# Nanobody substitutions against SoxR

The target is the redox-sensitive transcriptional activator SoxR, from the Terrabacteria group.

Target sequence: MPQIPEKIHELTVGQVAARSGAAVSALHFYESKGLISSRRTAGNQRRYSRDTLRRVAFVRAAQRVGIPLATIRAALAELPEERTP

Starting nanobody binder, numbered sequentially: QVQLVETGGGLVQPGGSLRLSCAASGFISGIYATGWARQVPGKGLEWVSYILEGGTKLYQDSVKGRFTISRDNAKSTVYLQMNSLKPEDTAVYYCATITYDSGGYDATVSWGQGTQVTVSS

Computed backbone of the complex, before any changes:
């Protein structure tokens, strides 16, 4: 099934960094720890869903309140997959 | 935006109990988590316990089995029941929330003013 509209809603690592405030190196680190995930384009470039912004926001906030990373990973299963007002 | 008020601190003997309350007010668009961290004078901030939007309860290892976090959504209040208190639990306890905006793509941490818990004979 074609998913043409997804191109408008997908983000580069730079766009995730700009919008989340996280450094690109932090995003790569989060991905290496299974906290976020990406897909690869035909040109081997990482792409992230908009849900990634929500996950990064939670991870950064949880770190600020002192929760260890392993505990944050477990807690992400509780985070709703889509959040609407 | 969110204002947090902690109550319930005080002086208690070792082995005693206290119940902390954290009442939230102001404009709240959504809450990822609410809970407590604590700080001993001259030392860094240490997390204690958080309750997540979906109800999952998180506890630091040193308080598991002694502390119980709970939430009353009707009162916008989170409670920390602290049993079997030890002198090393002495600290200022700060309530904290992680809130999200209406789009769900940003998060803000808010802190209360702190309430002193002193465990001493």
């Amino acid at each position: 099934m074609p998913q043409i509209p997804e191109k408008i809603h997908e983000l580069t690592v730079g766009q995730v960094a700009a919008r989340s405030g996280a450094a690109v190196s932090a995003l790569h680190f989060y991905e290496s720890k299974g906290l976020i995930s990406s897909r690869r384009t035909a040109g081997n470039q990482r792409r992230y869903s908009r849900d990634t912004l929500r996950r990064v926001a939670f991870v950064r906030a949880a770190q600020r309140v002192g929760i260890p990373l392993a505990t944050i990973r477990a807690a992400l299963a509780e985070l709703p997959e889509e959040r609407t007002p | 935006q969110v204002q947090l008020v902690e109550t319930g601190g005080g002086l208690v003997q070792p082995g005693g109990s206290l119940r902390l309350s954290c009442a939230a007010s102001g404009f709240i668009s959504g809450i990822y988590a609410t809970g407590w961290a604590r700080q001993v004078p001259g030392k860094g901030l240490e997390w204690v316990s958080y309750i997540l939007e979906g109800g999952t309860k998180l506890y630091q290892d040193s308080v598991k089995g002694r502390f119980t976090i709970s939430r009353d959504n009707a009162k916008s209040t989170v409670y920390l029941q602290m049993n079997s208190l030890k002198p090393e639990d002495t600290a200022v306890y700060y309530c904290a929330t992680i809130t999200y905006d209406s789009g769900g793509y940003d998060a803000t941490v808010s802190w209360g003013q702190g309430t002193q818990v002193t465990v001493s004979s």

All structures and binding outcomes here come from computation, and none has been measured.

## Design 1

The binder substitution p.Ile98Phe replaces a CDR3 residue resting against target Ala61, Ala62 and Val65. The design comes out far behind in the prediction, and the starting sequence remains the baseline. No reliable bound arrangement emerges, possibly because this helical surface has too little room for a rigid ring.

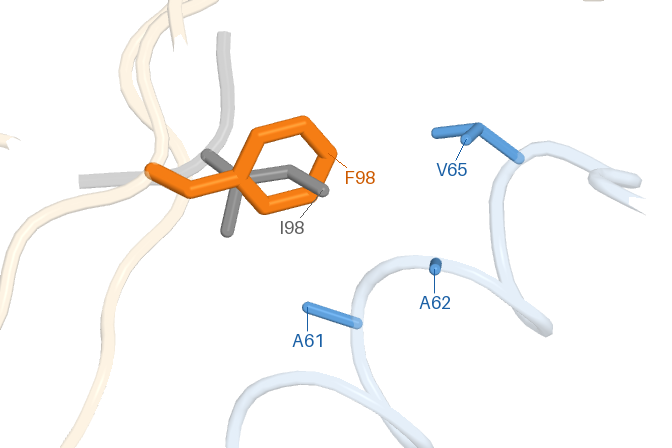
Close-up of p.Ile98Phe with target Ala61, Ala62 and Val65, showing the old side chain in gray, the new in orange and target residues in blue. Here and below, any dashes link polar atoms that lie close in one sampled model; only those that persist from model to model count as bonds in the text.

## Design 2

In CDR1, p.Tyr32Val replaces a ring lying against target Phe58 and Leu79. This is predicted to strengthen binding and becomes the baseline. Val32 meets target Phe58 and Pro80, while binder Ile98 also reaches Phe58. Binder Glu53 and Tyr100 lose target Arg83, and Tyr100 instead hydrogen-bonds to the backbone of target Arg54. The smaller side chain probably lets the loops settle differently around the target's helix.

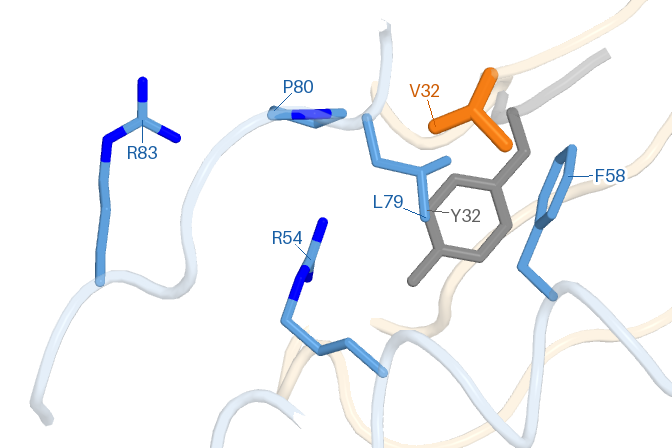
p.Tyr32Val with target Arg54, Phe58, Leu79, Pro80 and Arg83.

## Design 3

Here p.Val32Asp accompanies p.Leu52Ile in CDR2. Val32 contacts target Phe58 and Pro80, and Leu52 contacts target Ala75 and Glu78. The pair falls behind in the prediction and is dropped. Both new residues touch only target Phe58. Placing a carboxylate against a nonpolar ring may be costly, though the two effects cannot be separated.

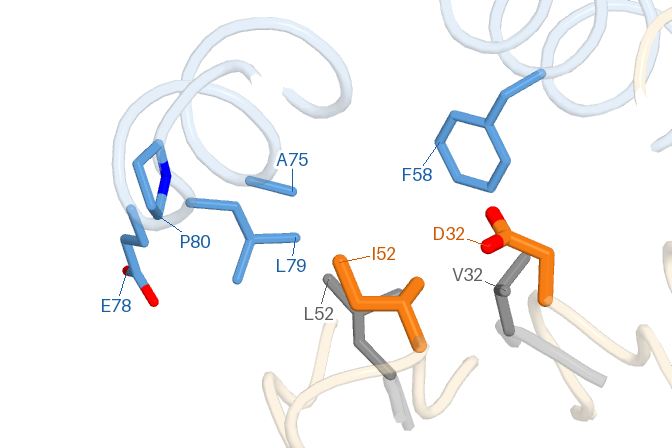
p.Leu52Ile and p.Val32Asp with target Phe58, Ala75, Glu78 and Pro80.

## Design 4

This design combines p.Thr56Arg, p.Tyr100Met and p.Val109Met. Thr56 hydrogen-bonds to target Glu78, Tyr100 to the target's Arg54 backbone, and Val109 sits against target Ala61, Arg64 and Val65. Predicted binding weakens sharply, so the baseline stands. Arg56 forms a salt bridge with Glu78 and Met109 keeps the same neighbors, but Met100 lacks the hydrogen bond and binder Ile98 loses target Ala62. Those losses may outweigh the new charge pair.

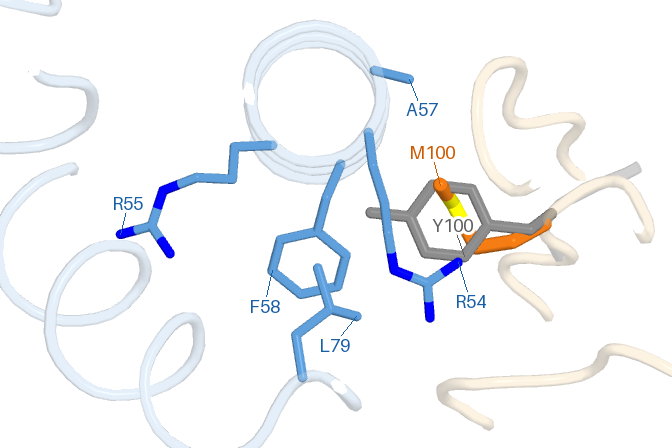
p.Tyr100Met with target Arg54, Ala57 and Phe58.

## Design 5

The CDR3 substitution p.Tyr105Asp removes a residue that hydrogen-bonds to target Arg50 and Glu82 and leans on Leu53 and Arg54. The prediction is about level, and the baseline is unchanged. Asp105 keeps Leu53 and forms salt bridges with target Arg19 and Arg50, plausibly an even trade for the ring's contacts.

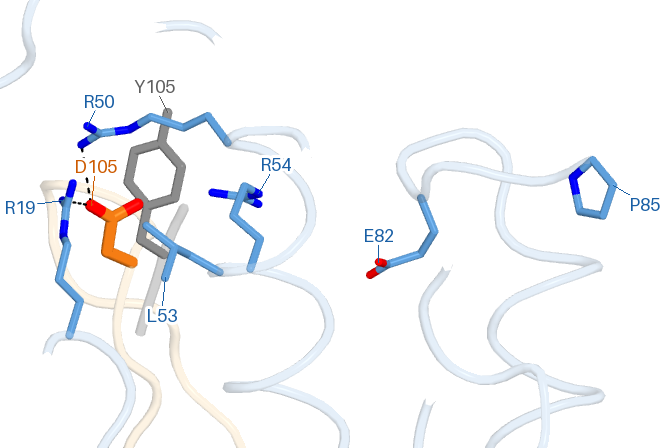
p.Tyr105Asp with target Arg19, Arg50, Leu53, Arg54 and Glu82.

## Design 6

Next come p.Leu52Val, p.Tyr105Phe and p.Ala107Ser. Leu52 touches target Ala75 and Glu78, Tyr105 hydrogen-bonds to target Arg50 and Glu82, and Ala107 rests on target Ala57. Together they are predicted to weaken binding and are discarded. Ser107 adds hydrogen bonds to target Ala57 and Arg64, but Val52 has no lasting contact. Phe105 lies against target Arg19 and Leu53, without a hydroxyl to offer. The added bonds apparently fail to cover the losses.

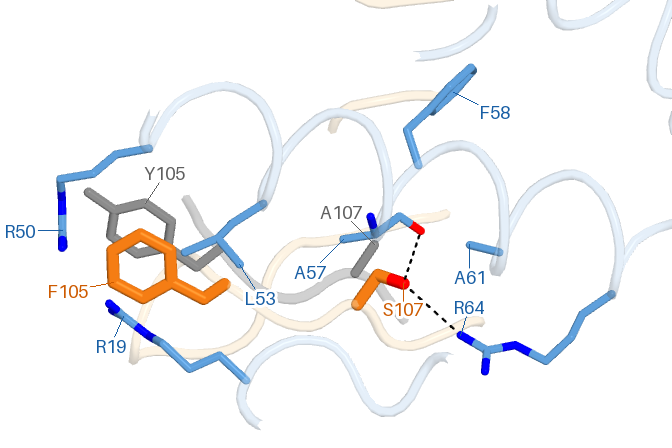
p.Tyr105Phe and p.Ala107Ser with target Arg19, Leu53, Ala57 and Arg64.

## Design 7

With p.Thr56Val and p.Asp106Thr, the binder exchanges a hydrogen-bond partner of target Glu78 and a residue that only grazes target Ala57. Predicted binding hardly moves, and neither is adopted. Val56 still touches Glu78, and Thr106 stays peripheral. The Glu78 hydrogen bond seems dispensable here, as does a bond from binder Gly104 to target Arg54, which also disappears.

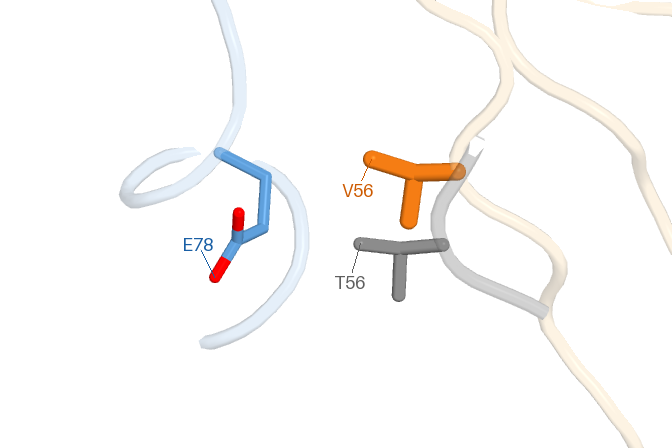
p.Thr56Val with target Glu78.

## Design 8

In CDR2, p.Tyr50Trp enlarges a ring set against target Val65 and Ile67. It lands far behind in the prediction, leaving the baseline in place. Trp50 touches the same two residues, so the contacts do not explain the drop. The wider indole may simply fit poorly.

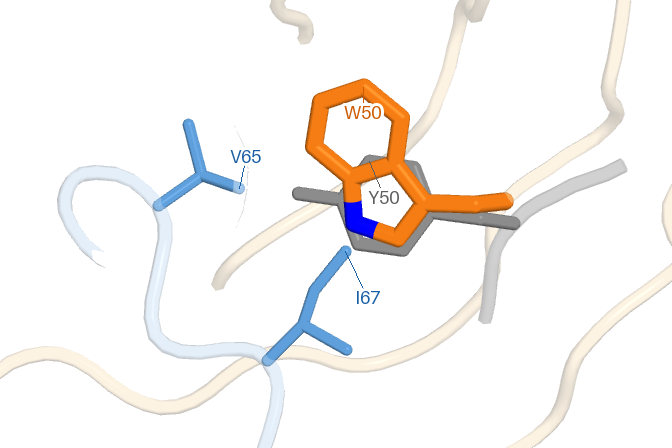
p.Tyr50Trp with target Val65 and Ile67.

## Design 9

The substitution p.Glu53Thr alters a CDR2 residue that just brushes target Pro80. The prediction is essentially unchanged, as is the baseline. Thr53 makes no persistent contact, which suggests that this position now contributes little.

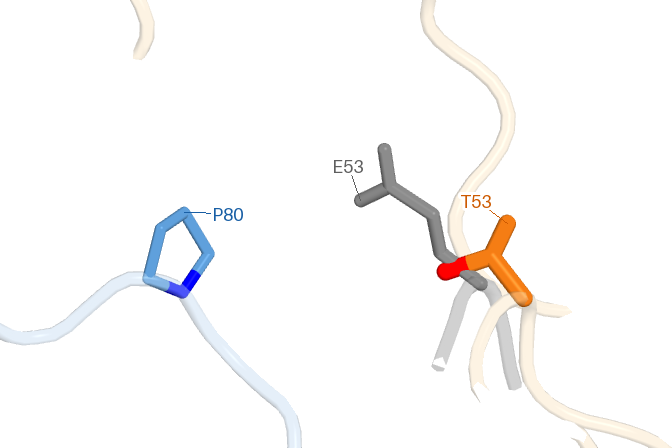
p.Glu53Thr with target Pro80.

## Design 10

This design joins p.Leu52Met, p.Glu53Thr and p.Asp106Thr. Leu52 contacts target Ala75 and Glu78, while Glu53 and Asp106 skim target Pro80 and Ala57, respectively. It comes out ahead in the prediction, and all three enter the baseline. Met52 reaches target Phe58, and both threonines contribute little or no contact. A flexible nonpolar chain meeting that ring is a plausible explanation, but the methionine is not tested alone, and two negative charges also disappear.

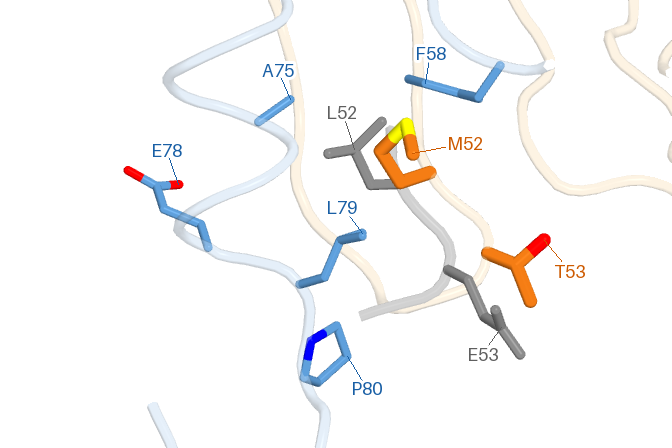
p.Leu52Met and p.Glu53Thr with target Phe58, Ala75, Glu78 and Pro80.

## Design 11

With p.Met52Lys, a charged side chain replaces the one touching target Phe58. Binding is predicted to weaken, so Met52 stays. Lys52 gives up Phe58 and hydrogen-bonds to the backbone of target Ala75. Since the two chains are similar in length, this site probably prefers nonpolar character.

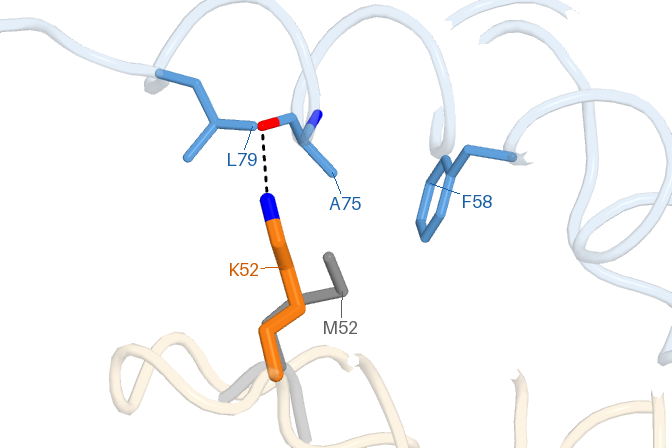
p.Met52Lys with target Phe58, Ala75 and Leu79.

## Design 12

CDR3 receives p.Gly104Asp, p.Tyr105Glu and p.Ala107Trp. The Gly104 backbone hydrogen-bonds to target Arg54, Tyr105 lies against target Leu53 and Arg54, and Ala107 meets target Ala57. The prediction puts this design far behind, and it is set aside. Trp107 spreads across target Ala57, Phe58 and Leu79, but Asp104 and Glu105 have almost no contact, and binder Tyr100 loses its bond to Arg54. Added bulk or the loss of glycine's flexibility could be displacing the loop.

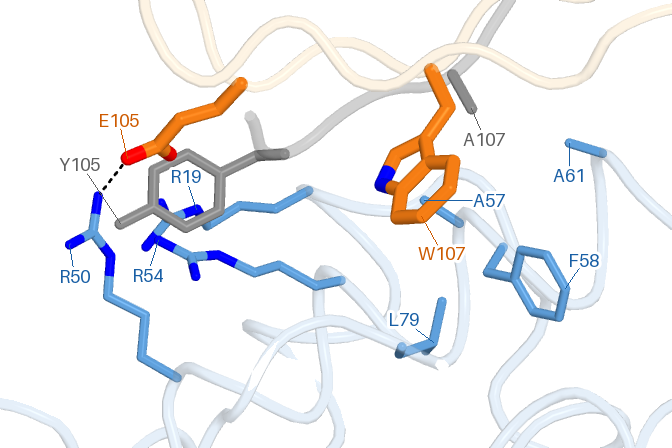
p.Tyr105Glu and p.Ala107Trp with target Arg50, Arg54, Ala57, Phe58 and Leu79.

## Design 13

The substitutions are p.Gly104Arg, p.Thr106Gly and p.Val109Leu. Gly104 bonds to target Arg54, Thr106 grazes target Ala57, and Val109 contacts target Ala61, Arg64 and Val65. A large weakening is predicted, and the baseline holds. Arg104 scarcely meets Arg54, while Gly106 and Leu109 keep their predecessors' neighbors. Charge repulsion, altered loop shape or crowding at position 109 could each contribute.

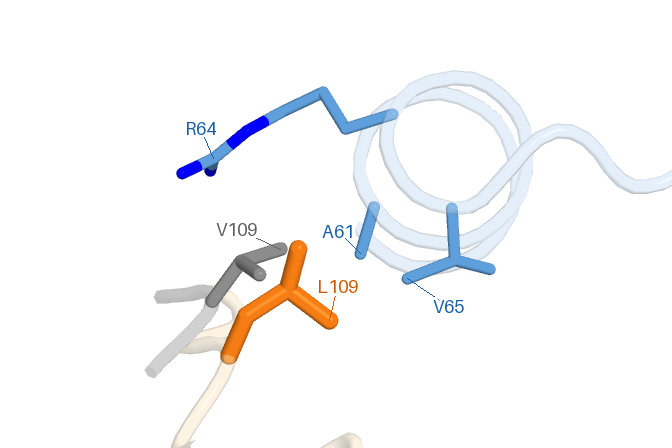
p.Val109Leu with target Ala61, Arg64 and Val65.

## Design 14

In p.Leu58Phe, a ring replaces a binder leucine resting on target Thr71 and Ala75. The design ties with the baseline in the prediction and is not kept. The ring retains both contacts and adds target Ala74, suggesting spare room but little reward for filling it.

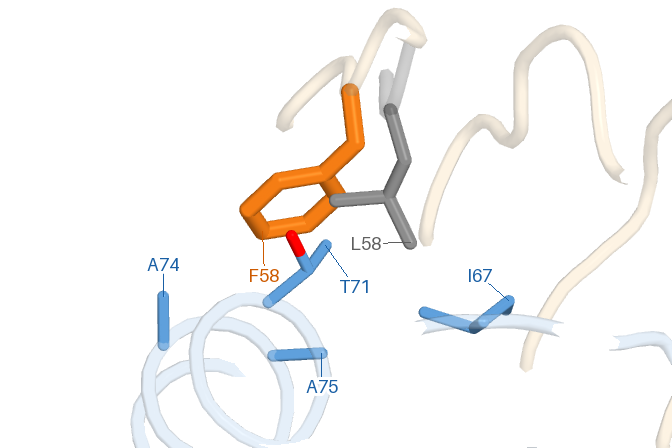
p.Leu58Phe with target Thr71, Ala74 and Ala75.

## Design 15

Here p.Thr56Tyr is paired with p.Tyr105Asp. Thr56 now only brushes target Glu78, and Tyr105 contacts target Leu53 and Arg54. The pair is predicted to strengthen binding and becomes the baseline. Tyr56 lies against Glu78, Asp105 forms a salt bridge with target Arg19, and binder Tyr100 and Thr106 gain target Ala57 and Ser20, respectively. Asp105 alone was neutral on an earlier baseline, so the benefit may come from the new ring or from the combination.

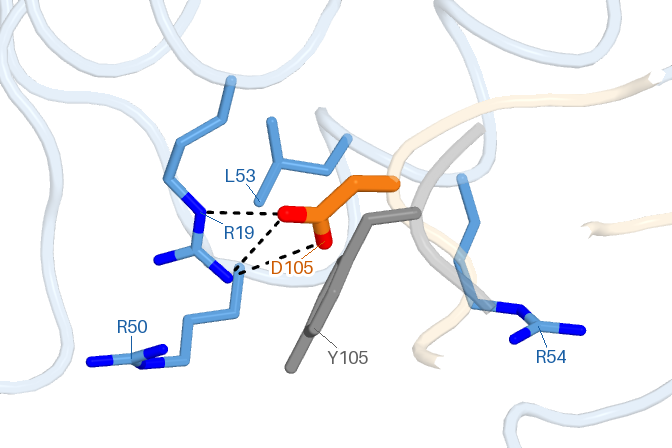
p.Tyr105Asp with target Arg19, Arg50, Leu53 and Arg54.

## Design 16

The substitutions p.Tyr56Ser and p.Ile98Thr shrink the residue touching target Glu78 and the one touching target Phe58, Ala61 and Ala62. This design comes out far behind in the prediction and is not retained. Ser56 only skims target Leu79, and Thr98 keeps just Ala61. Lost packing at either or both sites is the likely cause.

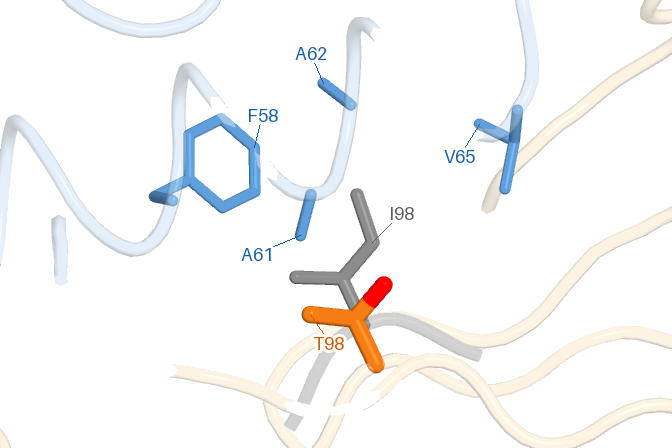
p.Ile98Thr with target Phe58, Ala61, Ala62 and Val65.

## What the predictions favor

Design 15 is the best overall, far ahead of the start in the prediction and with a confidently modelled interface. It carries p.Tyr32Val, p.Leu52Met, p.Glu53Thr, p.Thr56Tyr, p.Tyr105Asp and p.Asp106Thr.

Final sequence: QVQLVETGGGLVQPGGSLRLSCAASGFISGIVATGWARQVPGKGLEWVSYIMTGGYKLYQDSVKGRFTISRDNAKSTVYLQMNSLKPEDTAVYYCATITYDSGGDTATVSWGQGTQVTVSS

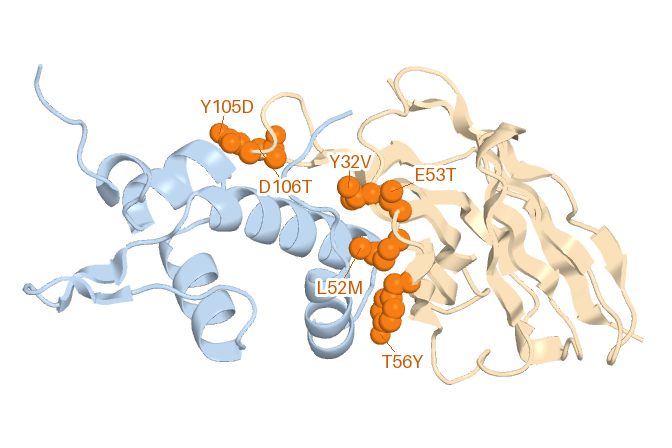
The whole final complex, with the target pale blue, the binder pale orange and side chains that differ from the start as orange spheres.

The predictions favor closely fitted nonpolar side chains around target Phe58, Ala61, Ala62 and Val65. In the binder, that means a compact valine at 32, a flexible methionine at 52, isoleucine at 98 and tyrosine at 50. Binder Ala107 and Val109 line the same helix, and framework Trp47 and Trp111, never varied, cover target Val65 to Pro68.

Around this core, the favored design has Tyr100 bonding to the target's Arg54 backbone, Tyr56 against target Glu78 and Asp105 paired with target Arg19. Binder positions 53 and 58 tolerate the substitutions tried, and 106 accepts threonine.

The clearest things to avoid are extra bulk at binder positions 50 and 98 and a lysine at 52. Designs with a charge at 32 or 104, larger residues at 107 or 109, or threonine at 98 also fall behind in the prediction, though each includes other substitutions. An added salt bridge or hydrogen bond does not by itself ensure stronger predicted binding.